The starting design was a helical minibinder of 63 residues, modelled against a mostly helical face of a bacterial putative pre-16S rRNA nuclease.

Target sequence: MTRSFGLDVGTRTVGVAVSDGLGLTAQPVTTLRRTSLRADLTELRRLAEHHSVEHVVVGLPLNMDGTEGPSAVEARRFGEAVARQLGLPVDYWDERLTTAAANRVLLEADLSRARRKAVVDRVAAALILQGWLDAHRATAHGDEP

Starting binder sequence: GEEERFRKLRELGFSPGKSSLLVLFFENLREELIKEEKEAEKQVEKAFNAFMARAREFLRRNQ

The predicted pose of the binder on its target:
């Protein structure tokens, strides 16, 4: 069965989620600590082989007005490296509805920055991938008669 | 509770998978707040309502 990764690219970490074999649901896999691009991609290749992944979705952290800031530029750069080095097709997914909204409500929680990050990071990659799956599952059903 | 949050997320139009992940997000928040001996249920309720308001506005503008 073929599967997709979802990636939440940060400055210090990459969150990783994987789809089920039917492309219906996403679940968190792990959070990679970034060391170098080469090392990051080596670990992602290992995980992709282990989970039989043939497609990658990268979260695109757009500004709320739809423009790309530094985080979105870095996510695209990482996705380009994934496509080139792993030879897998890469799609990007707009995070503004779910991941960005979750982060914004956490800013008012009475928690340290580190704990706020831990809360979000546990699910962010899965939310990204799930959003993509939801949008493309509806398209695939419409395309398959 | 969690069942109520799931239902409200589904009513807003999120898929079952997305709704489950969002419920998990708020469960993770509650767990961290409990570890810090904060008013966990009150803060989670406030955060959830704020999230719903932002999601509803975004969906209205971008549908």
């Amino acid at each position: 069965m073929t599967r997709s990764f979802g990636l939440d690219v940060g400055t210090r970490t990459v969150g990783v989620a994987v789809s089920d074999g039917l492309g219906l649901t996403a679940q968190p896999v792990t959070t990679l600590r970034r060391t170098s691009l080469r090392a990051d991609l080596t670990e992602l290749r290992r995980l992709a082989e282990h989970h039989s992944v043939e497609h990658v979705v990268v979260g695109l952290p757009l500004n709320m007005d739809g423009t790309e800031g530094p985080s979105a530029v870095e996510a695209r750069r990482f996705g380009e490296a994934v496509a080139r080095q792993l030879g897998l097709p890469v799609d990007y997914w707009d995070e503004r509805l779910t991941t960005a909204a979750a982060n914004r409500v956490l800013l008012e929680a009475d928690l340290s920055r580190a704990r706020r990050k831990a809360v979000v990071d546990r699910v962010a990659a899965a939310l990204i991938l799930q959003g993509w799956l939801d949008a493309h599952r509806a398209t695939a059903h419409g395309d398959e008669p | 509770g969690e069942e109520e949050r799931f239902r409200k997320l589904r009513e807003l139009g999120f898929s079952p998978g997305k709704s489950s992940l969002l419920v998990l997000f708020f469960e993770n928040l509650r767990e961290e707040l409990i570890k810090e001996e904060k008013e966990a249920e009150k803060q989670v309720e406030k955060a959830f309502n704020a999230f719903m308001a932002r999601a509803r506005e975004f969906l209205r503008r971008n549908q």

The binder's second helix supplied much of the interface. Its Leu21, Leu22, Leu24, Phe25 and Leu29 lay along a hydrophobic target surface that included Leu106, Val119, Val123 and Leu127, while its Glu32 and Glu36 formed salt bridges with target Arg115. The third helix covered the neighboring target surface from Leu97 to Val105, and Ser15, in a binder loop, hydrogen-bonded to target Asp134. All structures described here were predicted, and every change in binding was calculated from them rather than measured. Each design was compared with its parent, the best design up to that point.

The first design combined Gly17Gln in the second helix with Arg54Trp in the third. Gly17 had only grazed target Gln130, and Arg54 had rested against target Arg104, placing two positive charges close together. Predicted affinity fell, and the starting design remained the parent. Gln17 reached target Thr25 and Gln130, and Trp54 spread over target Met64, Leu97, Ala101 and Arg104, while binder Lys18 lost contact with target Thr98. Adding contacts and removing a likely repulsion were not enough, though the cost could not be assigned to either mutation.

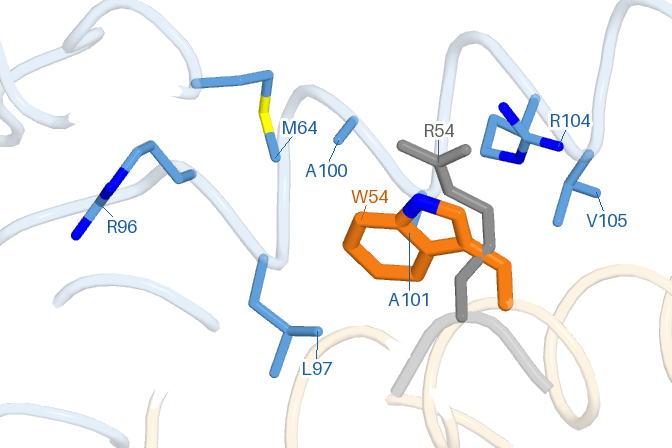
Arg54Trp near target Met64, Leu97, Ala101 and Arg104, with the old side chain in gray, the new one in orange and target residues in blue. Here and below, any dashes link polar atoms that lie close in one sampled model; a bond that most other predictions lack is treated as absent in the text.

Asn28Leu changed a second-helix residue that lay against target Arg122. The calculation favored this design, and it became the parent. Leu28 touched the same arginine. Elsewhere, binder Lys18 gained a salt bridge to target Glu95 and binder Leu29 reached target Leu111, while a few other contacts lapsed. Leucine probably suited the hydrocarbon stem of the arginine better, and it is also a better helix former than asparagine.

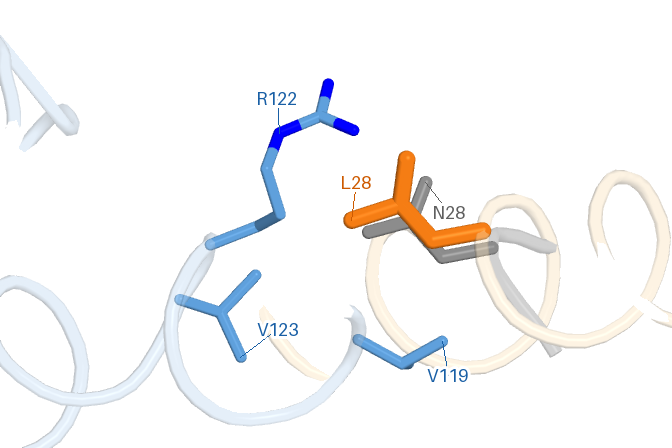
Asn28Leu beside target Val119, Arg122 and Val123.

In the middle of the second helix, Phe25Ile replaced a ring that sat among target Ala102, Leu106, Val119 and Val123. The mutation was predicted to destabilize the complex and was not kept. Ile25 held on to target Leu106 and Val123 and added Leu127, but no longer reached Ala102 or Val119. The shorter, branched side chain apparently could not span this hydrophobic hollow as the ring had.

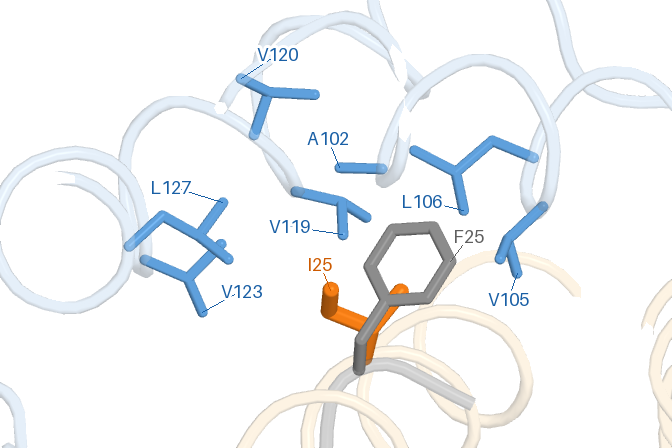
Phe25Ile among target Ala102, Leu106, Val119, Val123 and Leu127.

The next design paired Leu21His with Phe58Tyr. Leu21 had nestled against target Ala126, Leu127 and Gln130, and Phe58, in the third helix, against target Leu97. Predicted affinity fell sharply, and the pair was dropped. The binder could not be placed reliably, so its new contacts were unknown. Both mutations brought polar groups to largely nonpolar contacts, and either might have been responsible.

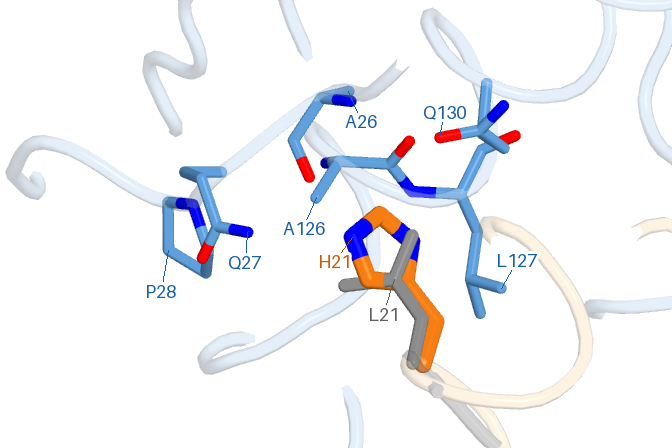
Leu21His, laid onto the parent's pose, near target Ala126, Leu127 and Gln130.

Glu32His and Phe58Val were then made together. In the parent, Glu32 touched target Leu111 and Val119, and Phe58 touched target Leu97. The calculation strongly disfavored the design and gave no dependable bound arrangement, so the parent stayed. Histidine removed a negative charge near target Arg115 and Arg122, and valine may have been too short to reach target Leu97, but the two effects were not separated.

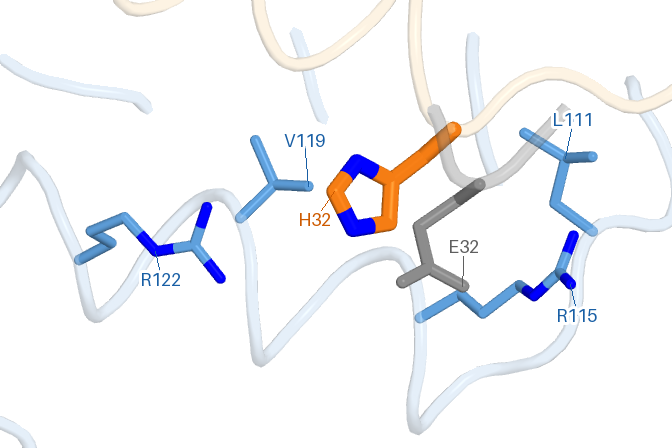
Glu32His with target Leu111, Arg115, Val119 and Arg122.

Glu37Ala altered the loop between the second and third helices, at a residue with no lasting contact to the target. It was predicted to destabilize the complex greatly and was discarded. Ala37 made no stable contact either. Binder Phe51 lost its hold on target Ala101 and Val105, binder Arg54 no longer had its charge close to target Arg104, and binder Leu28 gained target Val119. The loop may have influenced how the third helix was seated, but the contacts at position 37 did not explain the result.

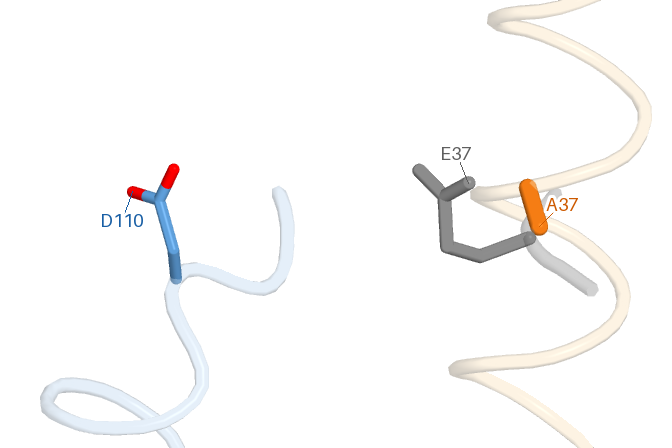
Glu37Ala with target Asp110.

In the third helix, Ala50Leu enlarged a residue that had just brushed target Val105 and Glu108. Predicted affinity was essentially unchanged, and the parent kept its alanine. Leu50 made fuller contact with both target residues, while binder Lys18 drew away from target Gln130. Extra packing at this partly polar spot seemed to be worth little.

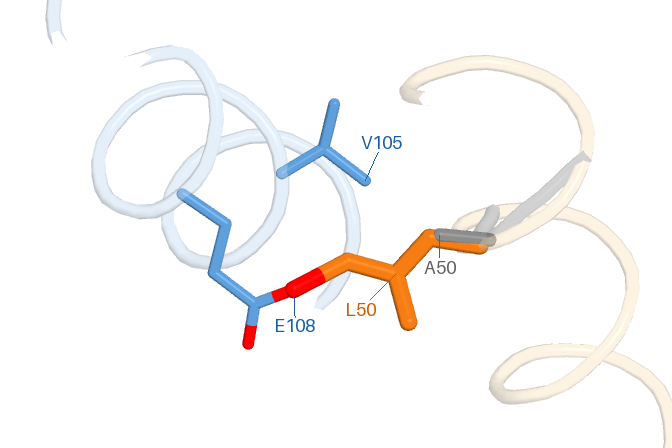
Ala50Leu next to target Val105 and Glu108.

Lys18Tyr and Leu21Tyr put two aromatic rings near the start of the second helix. Lys18 had formed a salt bridge with target Glu95 and touched Gln130, and Leu21 had contacted target Ala126, Leu127 and Gln130. The pair was disfavored by the calculation and was not carried forward. Tyr18 lay against target Leu127, Gln130 and Gly131. Tyr21 kept target Ala126 and Leu127 and hydrogen-bonded to the backbone of target Ala26. Two bulky rings may have fitted poorly around the same target leucine despite the added bond, although neither was tested alone.

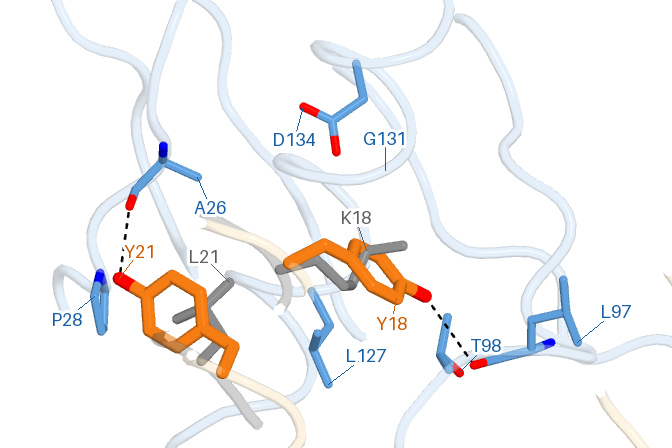
Lys18Tyr and Leu21Tyr near target Ala26, Thr98, Leu127 and Gly131.

Ser15Thr added a methyl group to the loop residue that hydrogen-bonded to target Asp134. Predicted affinity fell steeply, and serine was retained. No trustworthy placement of the binder emerged. Because threonine still has a hydroxyl, the likely difficulty was its branch, which could have crowded the site or altered the loop geometry needed for the bond.

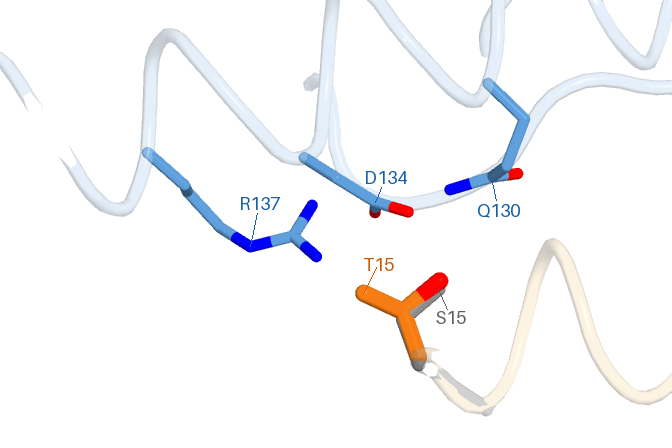
Ser15Thr, superimposed on the parent's pose, with target Gln130, Asp134 and Arg137.

Another design combined Phe25Ile with Leu33Lys. Phe25 had occupied the hollow formed by target Ala102, Leu106, Val119 and Val123, and Leu33, late in the second helix, had leaned on target Leu111. The combination was predicted to destabilize the complex severely and was set aside, with no reliable structure to inspect. Phe25Ile alone had cost less in the same parent, which suggested that a charged lysine facing target Leu111 added to the damage.

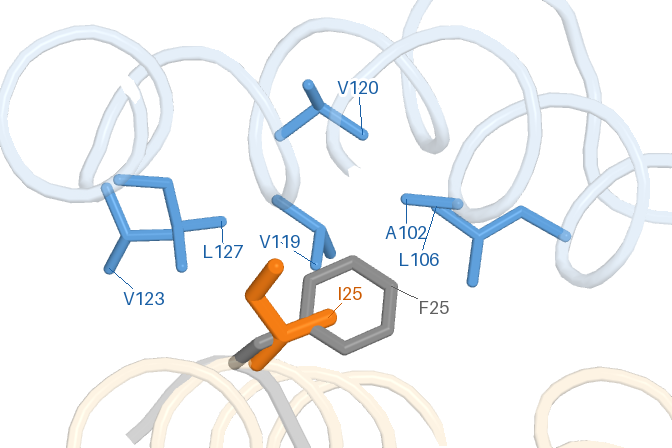
Phe25Ile surrounded by target Ala102, Leu106, Val119 and Val123.

Lys18Met and Arg54Tyr each replaced a positive side chain with a neutral one. Lys18 had paired with target Glu95 and touched Gln130, and Arg54 had sat beside the like charge of target Arg104. Predicted affinity rose, and both mutations joined Leu28 in the new parent. Met18 gave up the salt bridge and settled against target Thr98, Leu127 and Gln130. Tyr54 covered target Met64, Leu97, Ala101 and Arg104 and hydrogen-bonded to the backbone of target Arg96. Farther away, binder Lys38 and Gln43 engaged target Asp110.

Better nonpolar packing and relief of the charge repulsion were both plausible contributors. Tryptophan at position 54 had earlier covered the same target residues without the backbone bond, hinting that the tyrosine hydroxyl mattered. Each had come with a different second mutation, however, so the credit here belonged to the pair.

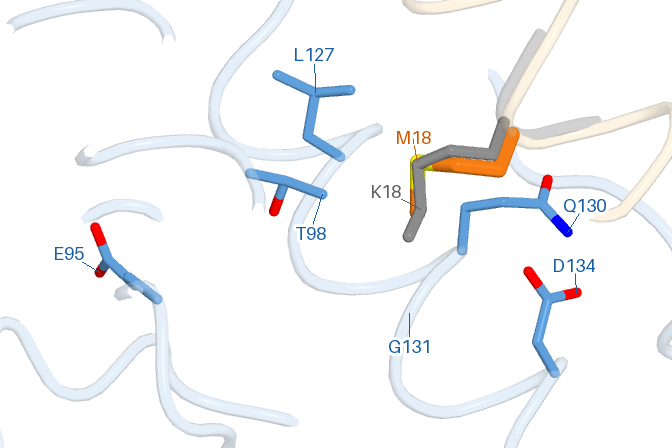
Lys18Met among target Glu95, Thr98, Leu127 and Gln130.

Leu21Tyr was next combined with Phe58Gly. In this parent, Leu21 still touched target Ala126, Leu127 and Gln130, and Phe58 lay on target Arg96 and Leu97. The design was heavily disfavored by the calculation and went no further. Its position on the target was too uncertain to assign contacts. Glycine removed the ring entirely and probably weakened the third helix, while tyrosine may again have been too large for position 21.

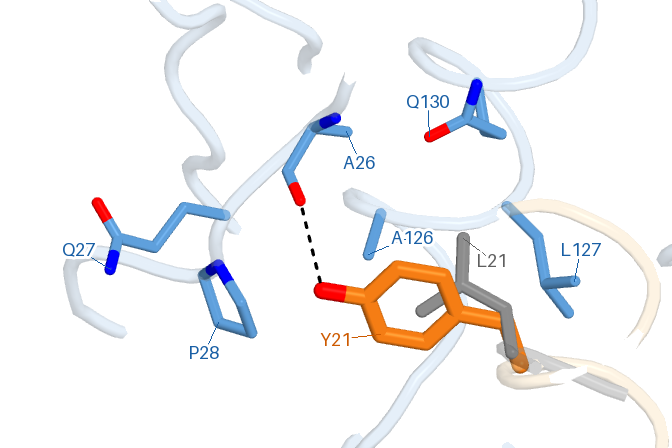
Leu21Tyr beside target Ala26, Ala126, Leu127 and Gln130.

Phe51Asp changed a third-helix residue that rested on target Ala101. A large fall in predicted affinity followed, and the parent was unchanged. The model did not settle on a bound position. A short, charged side chain would be costly to bury against this nonpolar stretch of target helix, and it would leave much of the ring's space empty.

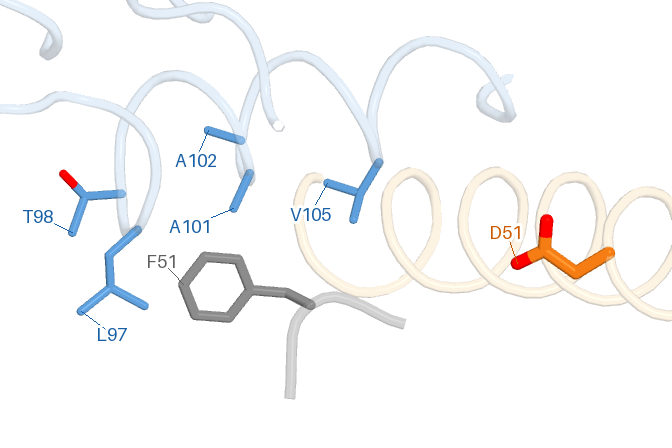
Phe51Asp, placed on the parent's pose, near target Ala101, Ala102 and Val105.

Leu24Glu and Glu37Gly came together in the following design. Leu24, in the second helix, had touched target Val123, whereas the loop residue Glu37 had no consistent partner on the target. The pair was predicted to stabilize the complex, and the design became the parent. Glu24 still touched target Val123, Gly37 stayed clear of the target, and binder Tyr54 and Leu59 lost contact with target Leu97, so the contacts offered no clear explanation. Glutamate may have suited the positive surroundings of target Arg122, or glycine may have allowed a loop shape that alanine could not adopt.

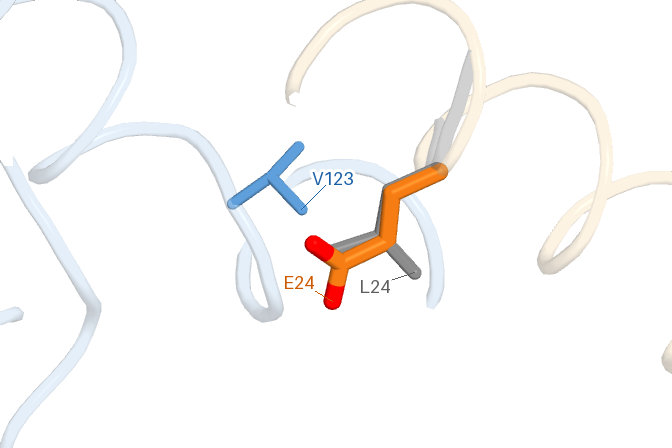
Leu24Glu with target Val123.

Glu24Asp then shortened the side chain touching target Val123 while preserving its charge. The calculation showed no real preference, and Glu24 stayed. Asp24 had no persistent contact with the target, which suggested that the glutamate's contact with the valine contributed little.

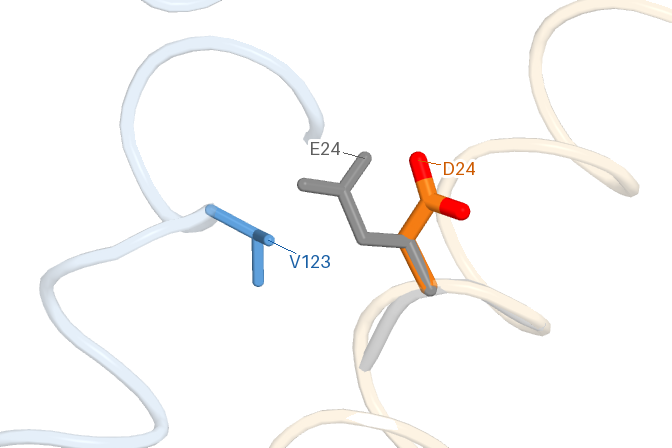
Glu24Asp beside target Val123.

Phe25Ile was also paired with Glu32Trp. Phe25 by then contacted target Ala102, Val105, Leu106, Val119 and Val123, while Glu32 touched target Leu111 and Val119 and formed a salt bridge with target Arg115. Predicted affinity fell, and neither mutation was kept. Ile25 retained only target Val123. Trp32 lay against target Leu111 and Arg115 without the salt bridge, and binder Glu36 lost its packing against those residues. An underfilled hollow and a missing charge pair were both likely costs, though their shares were unknown.

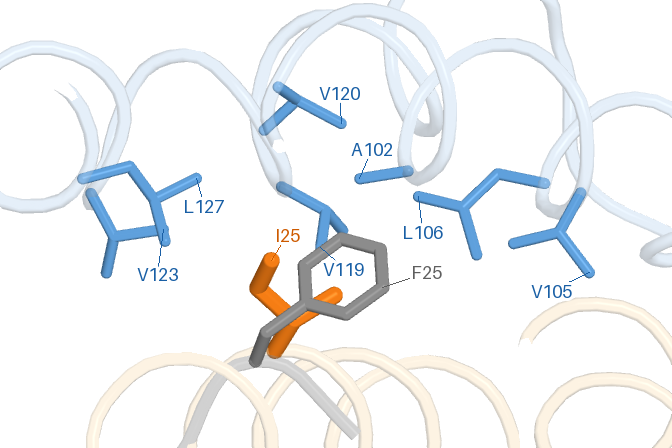
Phe25Ile with target Ala102, Val105, Leu106, Val119 and Val123.

The best design overall carried Lys18Met, Leu24Glu, Asn28Leu, Glu37Gly and Arg54Tyr. Its predicted affinity was far above that of the starting design, and its interface was modelled with confidence.

Final binder sequence: GEEERFRKLRELGFSPGMSSLLVEFFELLREELIKEGKEAEKQVEKAFNAFMAYAREFLRRNQ

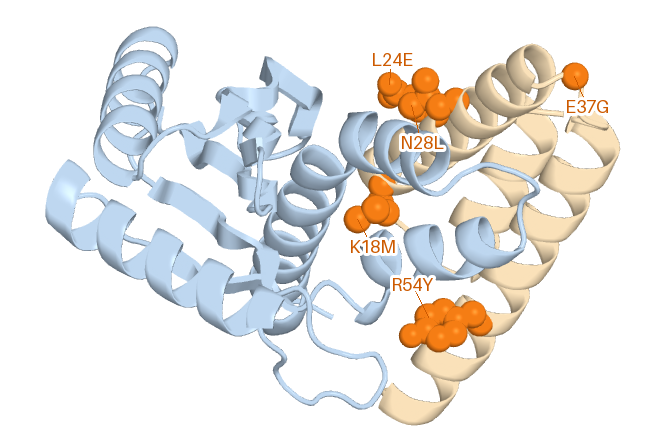
The whole final complex, with the target in pale blue, the binder in pale orange and the side chains that differ from the start as orange spheres.

Taken together, the predictions favored a binder with a closely fitted hydrophobic core. On the second helix, that meant leucine at position 21 against target Ala126 and Leu127, phenylalanine at 25 between target Ala102 and Val123, leucine at 28 along target Arg122, and leucine at 33 on target Leu111. On the third, it meant phenylalanines at 51 and 58 over target Ala101 and Leu97. Methionine at 18 and tyrosine at 54 were favored together over the original positive residues, as were glutamate at 24 and glycine at 37 over their predecessors, with aspartate serving about equally at 24. Around the core, the favored design kept binder Ser15 bonded to target Asp134, binder Glu32 and Glu36 paired with target Arg115, and binder Lys38 and Gln43 on target Asp110.

The calculation disfavored isoleucine at binder position 25, charge at 33 or 51, threonine at 15 and alanine at 37. It also disfavored designs with polar rings at 21 or replacements for Glu32 or Phe58, although that evidence came only from paired mutations. Larger side chains that simply touched more of the target did not reliably raise predicted affinity.